# Mutating a minibinder against Archaeoglobus fulgidus uL24

The target is large ribosomal subunit protein uL24 from Archaeoglobus fulgidus.

Target sequence: MAVPKSKQPRKQRRWLYKTAKLHERHKLLHATLSKDLRKKYGKRAIRVRKGDKVRIMRGQFAGHEGRVLEVDMKRCRITVDGVTVTKADGTEVAVPIHPSNVMITDFGEVDEVRKKILER

Starting binder: ESLEDRFFELFELYLEAVLYDEDESAERYLRELERLLERLGREPGGERFRERLRREGRERMRRFMRERGVVDPDEIYEFSQEFMEEMMEFLEEQ

A model of the two together, with the target as the first chain:
Amino acid sequence: MAVPKSKQPRKQRRWLYKTAKLHERHKLLHATLSKDLRKKYGKRAIRVRKGDKVRIMRGQFAGHEGRVLEVDMKRCRITVDGVTVTKADGTEVAVPIHPSNVMITDFGEVDEVRKKILER
Amino acid sequence: ESLEDRFFELFELYLEAVLYDEDESAERYLRELERLLERLGREPGGERFRERLRREGRERMRRFMRERGVVDPDEIYEFSQEFMEEMMEFLEEQ
């Protein structure tokens, strides 16, 4: 008599999968630092935050610079001041930007958390 | 110390590693948390652990954030809330 595997891992695998994706989504909120910032702090990337000044490096808005207005953790997207499209009715809608497509050129606020990150 | 106490300590260590961009440490703590959560969810007394996590988890997380000066709303705060919710869902499915 063959006994099937005693374990039913489908729900456990799904939770582990979701948790790994959640952890990875958080890591996707990192953006590269400009050359000047990398030389100054010895870091290549840092978690992007509201108020950081960024340059769009790729896509339709490449070359645009602006401050980060919102960070959407769930979608792994940011919005940047001046990065909008105009709808037919004349209203402007912010275009979500992937953090991998931006470079941080200047920090907004440097609180105690960011200081510790930069000092490592 | 109990497995539950060890879990909460690891949870805070994980959040701290995430907060300060310590990627290697965060990945190690995450795997340890996953193993402990599986054990605690399957053992007799898993309902007690689930109640304790529900009762203490949010307050521990809020204290952790406040002690480190995390300004609300913050993406790390949102991350920790989602992480707590995923753990609670897993435990309720047991």
């Amino acid at each position: 008599m063959a006994v099937p595997k005693s374990k039913q891992p489908r729900k456990q695998r799904r939770w582990l999968y979701k948790t790994a994706k959640l952890h990875e989504r958080h890591k996707l909120l990192h953006a590269t630092l400009s050359k000047d910032l990398r030389k100054k702090y010895g870091k290549r990337a840092i978690r992007v935050r509201k108020g950081d000044k960024v340059r769009i490096m790729r896509g339709q808005f490449a070359g645009h610079e602006g401050r980060v207005l919102e960070v959407d953790m769930k979608r792994c997207r940011i919005t940047v001041d001046g990065v909008t499209v105009t709808k037919a009715d004349g209203t402007e809608v912010a275009v979500p930007i992937h953090p991998s497509n931006v470079m941080i050129t200047d920090f907004g606020e440097v609180d105690e958390v960011r200081k510790k990150i930069l000092e490592r | 110390e109990s497995l539950e106490d060890r879990f909460f300590e690891l949870f805070e260590l994980y959040l701290e590693a995430v907060l300060y961009d310590e990627d290697e440490s965060a990945e190690r703590y995450l795997r340890e948390l996953e193993r402990l959560l599986e054990r605690l969810g399957r053992e007799p007394g898993g309902e007690r652990f689930r109640e304790r996590l529900r009762r203490e988890g949010r307050e521990r997380m809020r204290r952790f954030m406040r002690e480190r000066g995390v300004v609300d709303p913050d993406e790390i705060y949102e991350f920790s809330q989602e992480f707590m919710e995923e753990m609670m869902e897993f435990l309720e499915e047991q």

All structures and binding effects here are computed by a model rather than measured.

## Design 1: Val18Tyr, Tyr20Asp, Glu82Asp

In binder helix 1, Val18 rests on target His26, and Tyr20 on target Val113, Lys116 and Ile117. Glu82, in helix 4, forms a salt bridge with target Arg25. With all three mutations, predicted binding is far weaker than for the starting baseline. The model finds no reliable pose; burying a charge in place of Tyr20 is one possible cause.

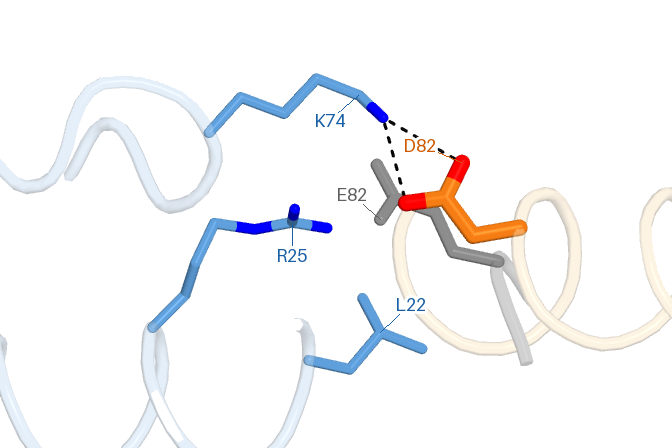
Glu82Asp, with the old side chain gray, the new one orange, and target Leu22, Arg25 and Lys74 blue. Throughout, dashed lines are the polar contacts of just the one model drawn; the text follows the consensus of the predictions, so the two can differ.

## Design 2: Asp21Asn, Glu34Leu, Ile76Gln

Binder loop residue Asp21 hydrogen-bonds to target His30 and pairs with target Arg47. Glu34 (helix 2) touches target Trp15 and Leu16, and Ile76 (helix 4) target His26 and Arg47. The combination is computed to be highly unfavorable, and its placement is uncertain. Neutralizing Asp21 may contribute, since an amide cannot form its salt bridge.

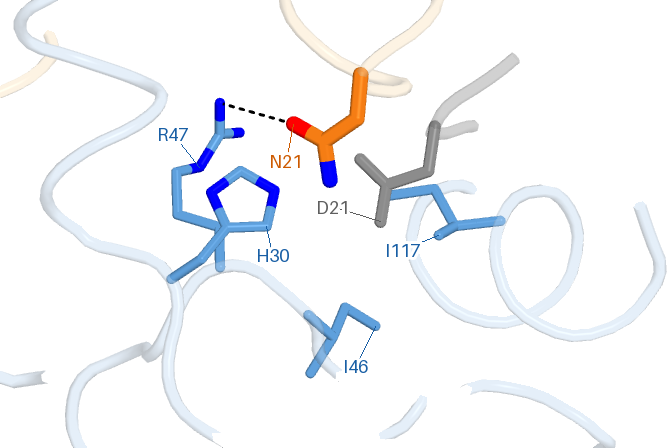
Asp21Asn with target His30, Arg47 and Ile117.

## Design 3: Glu22Tyr, Glu34Met, Leu37Ile

Binder loop residue Glu22 pairs with target Arg120, while Glu34 and Leu37 in helix 2 cover target Trp15. Predicted binding is essentially unchanged, and the baseline stays. Tyr22 lies against Arg120, Met34 meets target Met1, Leu16 and Thr19, and Ile37 keeps Trp15, so new packing may offset the lost charge pair.

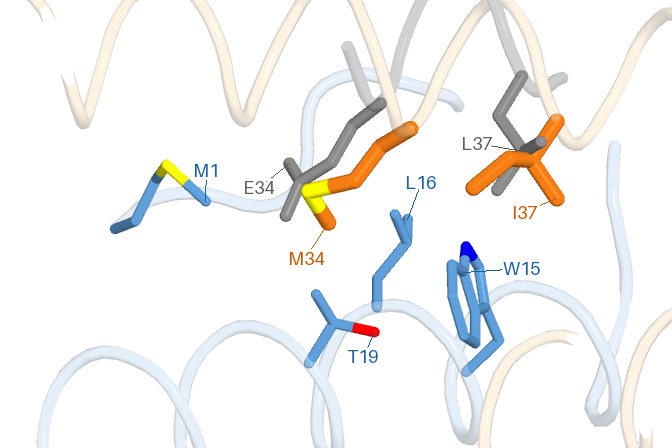
Glu34Met and Leu37Ile with target Met1, Trp15, Leu16 and Thr19.

## Design 4: Glu34Gln

This mutation removes the binder's charge beside target Trp15 and Leu16. It is predicted to be harmless, but brings no gain and is dropped. The binder shifts, leaving Gln34 only grazing target Lys21; new contacts from binder Val18 may compensate.

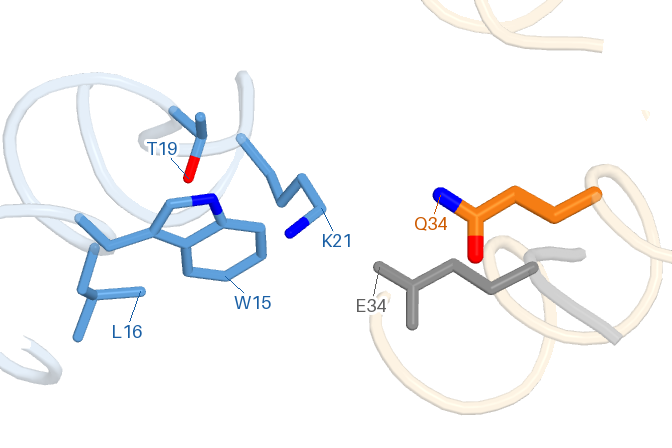
Glu34Gln with target Trp15, Leu16, Thr19 and Lys21.

## Design 5: Asp21Glu, Ile76Met

Binder Asp21 and Ile76 both contact target Arg47. With longer side chains at both positions, the design is predicted to bind more weakly. Glu21 keeps the salt bridge, but Met76 has no stable partner and binder Leu19 loses its backbone hydrogen bond to Arg47. Conserving charge is apparently insufficient.

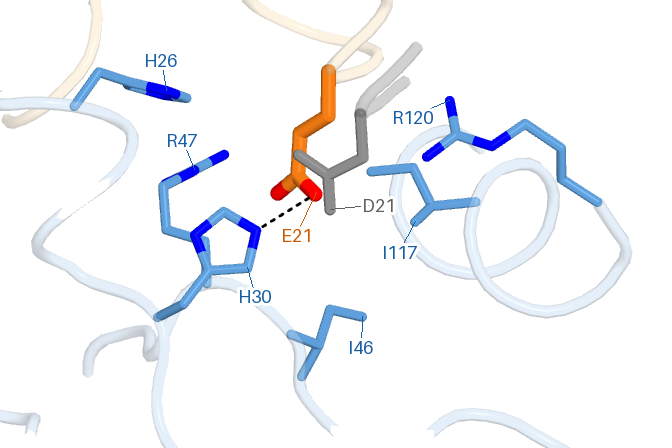
Asp21Glu with target His30, Arg47, Ile117 and Arg120.

## Design 6: Tyr14His

Tyr14, in binder helix 1, both packs against and hydrogen-bonds to target His23. The histidine variant is inferior by the score. It retains the hydrogen bond without the packing, suggesting that the larger ring is useful in this baseline.

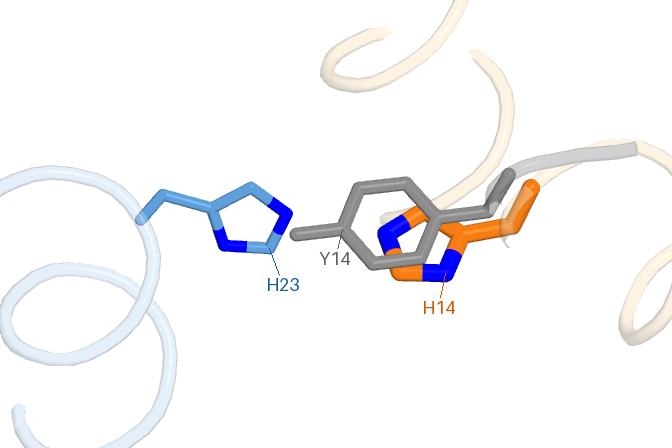
Tyr14His beside target His23.

## Design 7: Ile76Trp

Binder Ile76, which touches target His26 and Arg47, gives way to a much larger ring. Predicted binding is weaker. Trp76 touches the same residues, but binder Asp21 loses packing and Glu27 its salt bridge, so the added bulk may disturb the fit elsewhere.

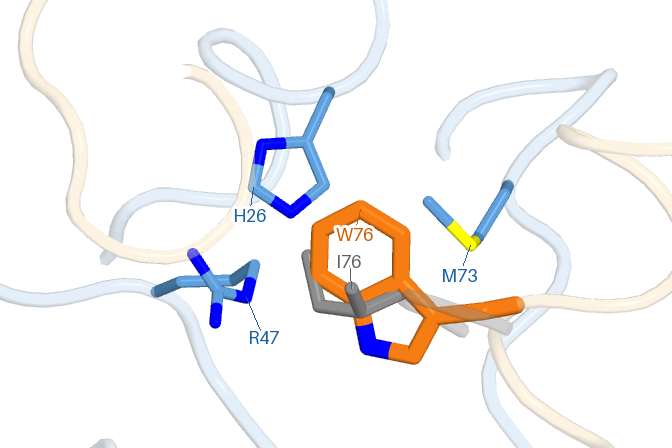
Ile76Trp with target His26, Arg47 and Met73.

## Design 8: Glu27Arg, Glu34Gln, Glu38Arg

Along binder helix 2, Glu27 pairs with target Lys27, Glu34 touches target Trp15 and Leu16, and Glu38 just reaches Leu16. This design is slightly superior by the score and becomes the baseline. Arg27 pairs with target Glu24, while Gln34 and Arg38 hydrogen-bond to target Thr19 and Gln12, respectively. These polar contacts may explain the gain, though their contributions cannot be separated.

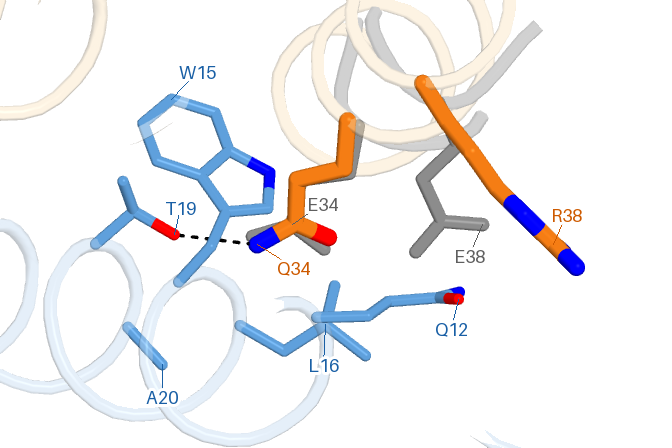
Glu34Gln and Glu38Arg with target Gln12, Trp15, Leu16 and Thr19.

## Design 9: Val71Ser

Binder Val71 sits in the loop before helix 4, with no lasting target contact. Predicted binding is stronger with serine, which joins the baseline. Ser71 hydrogen-bonds to target Glu109 and Asp111, with a backbone hydrogen bond to Asp111 as well. A small hydroxyl probably suits these carboxylates, to which valine's side chain offers no donor.

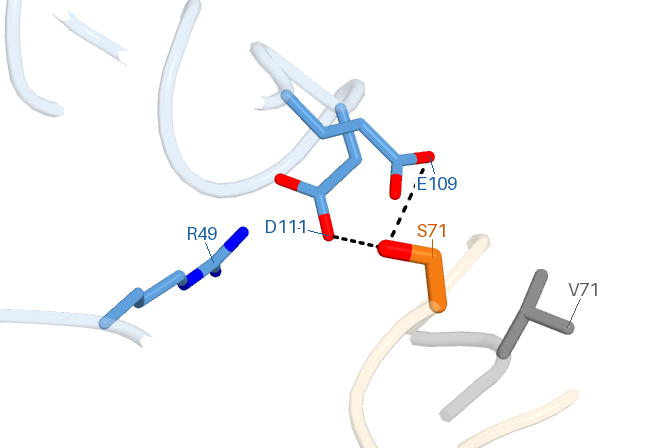
Val71Ser with target Arg49, Glu109 and Asp111.

## Design 10: Asp74Pro

Asp74, early in binder helix 4, only brushes target Met73. Proline is predicted to be harmful. It makes no stable contact, and binder Ser71 loses hydrogen bonds to target Glu109 and Asp111, perhaps because the rigid ring repositions the preceding loop.

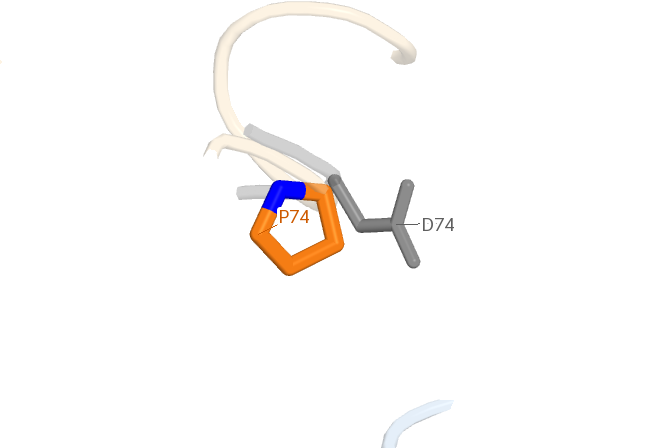
Asp74Pro, with no target residue near enough to draw.

## Design 11: Asp21His, Asp23Gln, Gln94Asp

Binder Asp21 pairs with target Arg47, and Asp23 (helix 2) with target Lys27; terminal Gln94 has no regular partner. Predicted binding becomes much weaker, and no dependable pose emerges. Removing acids that face basic target residues is a plausible cause.

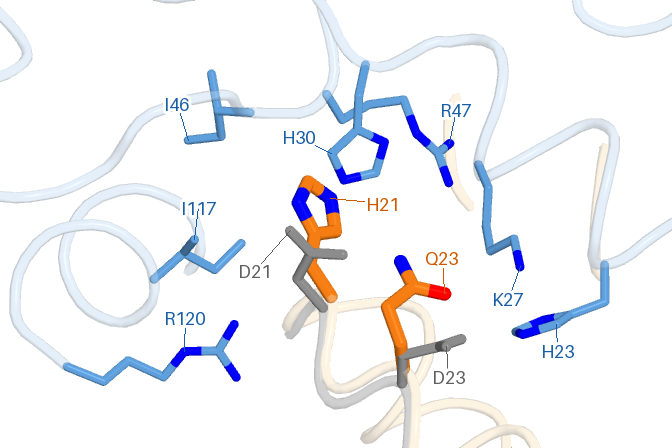
Asp21His and Asp23Gln with target His23, Lys27, His30 and Arg47.

## Design 12: Leu19Gln, Gln34Met, Glu86Trp

Binder Leu19 (helix 1) touches target Val113, Gln34 hydrogen-bonds to target Thr19, and Glu86 (helix 4) lies against target Lys18. The result is far inferior by the score. Gln19 keeps leucine's contacts, Met34 loses the hydrogen bond, and Trp86 spreads over target Trp15, Lys18 and Thr19. An amide against Val113 or excess bulk at position 86 could be responsible.

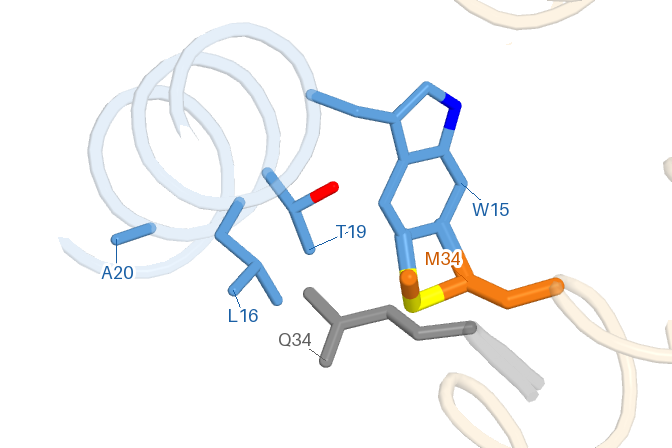
Gln34Met with target Trp15, Leu16, Thr19 and Ala20.

## Design 13: Glu75Val

Glu75, in binder helix 4, forms salt bridges with target Arg47 and Arg49. Valine is computed to be unfavorable. It settles against the target's Val71 and Met73, but this nonpolar contact apparently cannot replace the charge pairing.

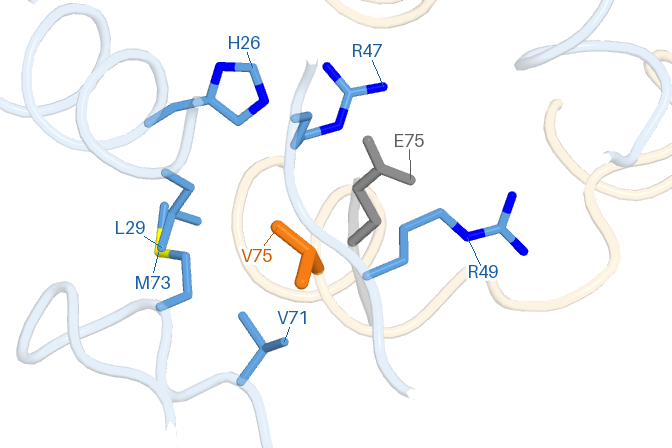
Glu75Val with target Arg47, Arg49, Val71 and Met73.

## Design 14: Glu22Asp, Gln34Glu

Binder Glu22 pairs with target Arg120, and Gln34 contacts target Trp15, Leu16 and Thr19. The mutations are computed to be neutral and are not retained. Asp22 preserves the salt bridge, while Glu34 keeps only Leu16, suggesting that the hydrogen bond to Thr19 is dispensable.

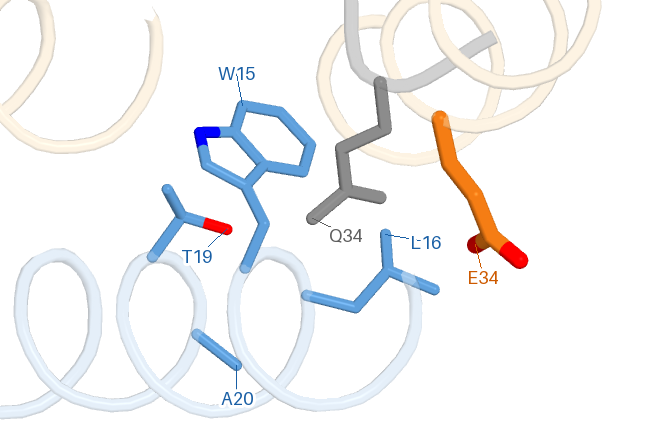
Gln34Glu with target Trp15, Leu16, Thr19 and Ala20.

## Design 15: Leu30Val, Glu86Ile

Leu30, in binder helix 2, touches target His23, and Glu86 touches target Lys18. The design is predicted to bind more tightly, and both mutations enter the baseline. Val30 and Ile86 each meet target Trp15 and Thr19, and Ile86 retains Lys18. Together they probably improve the hydrophobic enclosure of Trp15, which binder Phe83 now also reaches.

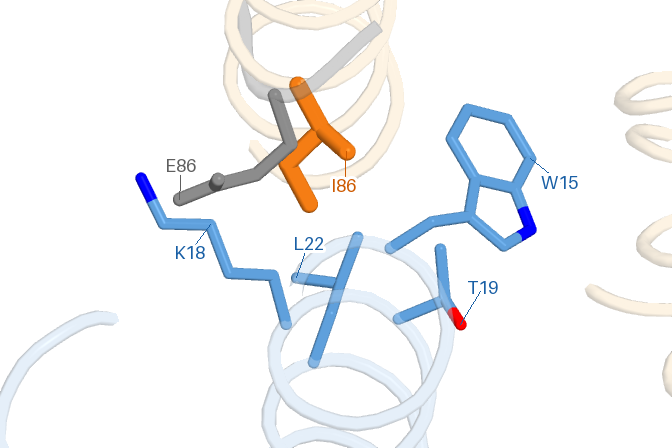
Glu86Ile with target Trp15, Lys18, Thr19 and Leu22.

## Design 16: Glu12Asp, Tyr14His

In binder helix 1, Glu12 has no persistent target contact, while Tyr14 still engages target His23. Predicted binding hardly changes, so the baseline stands. Asp12 remains free and His14 keeps the hydrogen bond. The contacts do not explain why histidine is tolerated here, unlike in design 6.

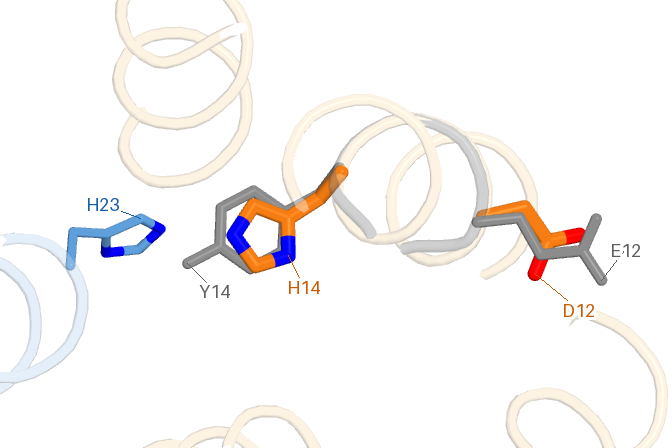
Tyr14His and Glu12Asp with target His23.

## Design 17: Leu33Ala

Leu33, in binder helix 2, makes no sustained contact with the target. Shortening it is predicted to be very harmful. Ala33 also lacks a partner, yet binder Tyr14 loses target His23, and Ser71 loses a hydrogen bond to target Asp111. Leucine may support the internal packing that positions the binder's helices.

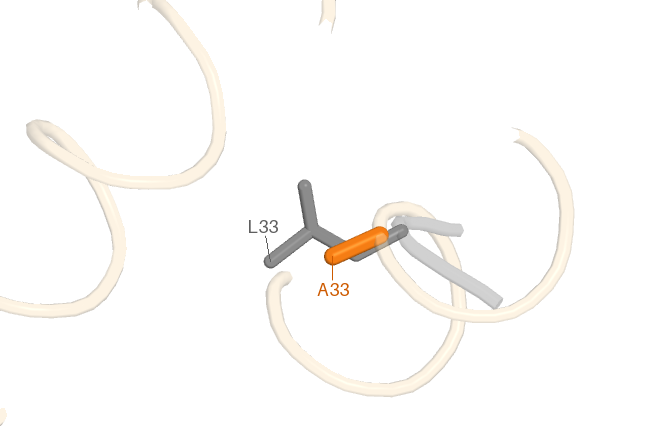
Leu33Ala, with no target residue within drawing range.

## Design 18: Leu33Ala, Glu75Val

The same truncation now accompanies removal of the acid at binder position 75, which pairs with target Arg47. Predicted binding is far weaker than the baseline's. The pose shifts, with Ala33 skimming target Trp15 and Val75 scarcely reaching Arg47, consistent with the cost of each mutation alone.

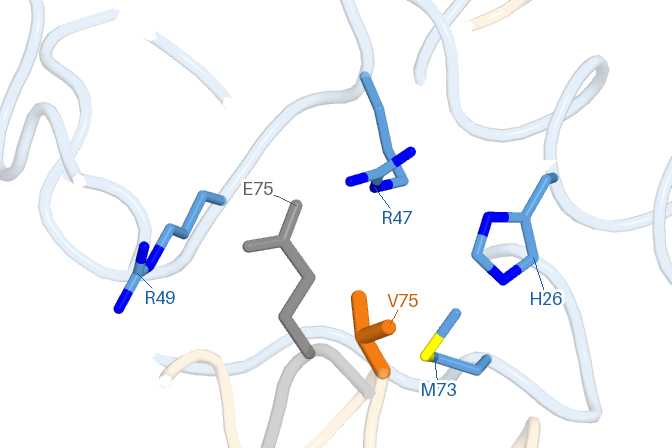
Glu75Val with target His26, Arg47, Arg49 and Met73.

## Design 19: Glu22Leu, Glu75Val

Binder Glu22 and Glu75 pair with target Arg120 and Arg47, respectively. The design with both made nonpolar is probably inferior by the score. Leu22 rests against Arg120, while Val75 makes only glancing contacts. Since position 22 tolerates tyrosine in design 3, losing Glu75 is the likelier cause.

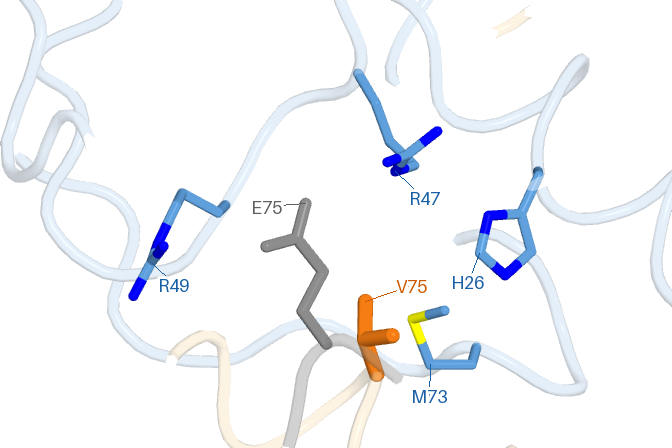
Glu75Val near target His26, Arg47, Arg49 and Met73.

## The resulting binder and the target's preferences

The best overall is design 15, carrying Glu27Arg, Leu30Val, Glu34Gln, Glu38Arg, Val71Ser and Glu86Ile. Its predicted binding is far stronger than the starting binder's, although the modelled interface is only moderately confident.

Final binder: ESLEDRFFELFELYLEAVLYDEDESARRYVRELQRLLRRLGREPGGERFRERLRREGRERMRRFMRERGVSDPDEIYEFSQEFMEIMMEFLEEQ

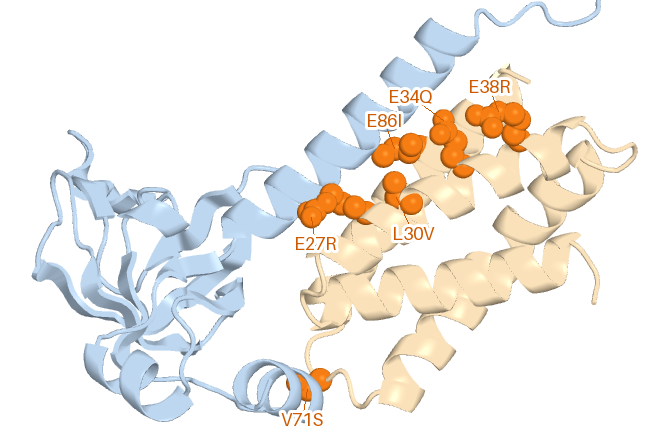
The final complex, with the target pale blue, the binder pale orange, and mutated side chains as orange spheres.

The predictions favor a hydrophobic surface over target Trp15, Thr19 and Leu22, supplied by binder Val30, Leu37, Phe79, Phe83, Ile86, Met87 and Phe90. Compact branched side chains at positions 30 and 86 are favored as a pair.

Elsewhere, they favor polar complementarity: acids at binder positions 21 and 75 facing target Arg47, and serine at 71 facing target Glu109 and Asp111. Single mutations support the preferences at 71 and 75, whereas Asp21 changes only in combinations. Binder positions 22 and 34 appear more permissive, and the value of Tyr14 depends on context.

In the binder, the predictions argue against tryptophan at 76, proline at 74, valine at 75 and trimming Leu33, which appears to matter without steadily touching the target.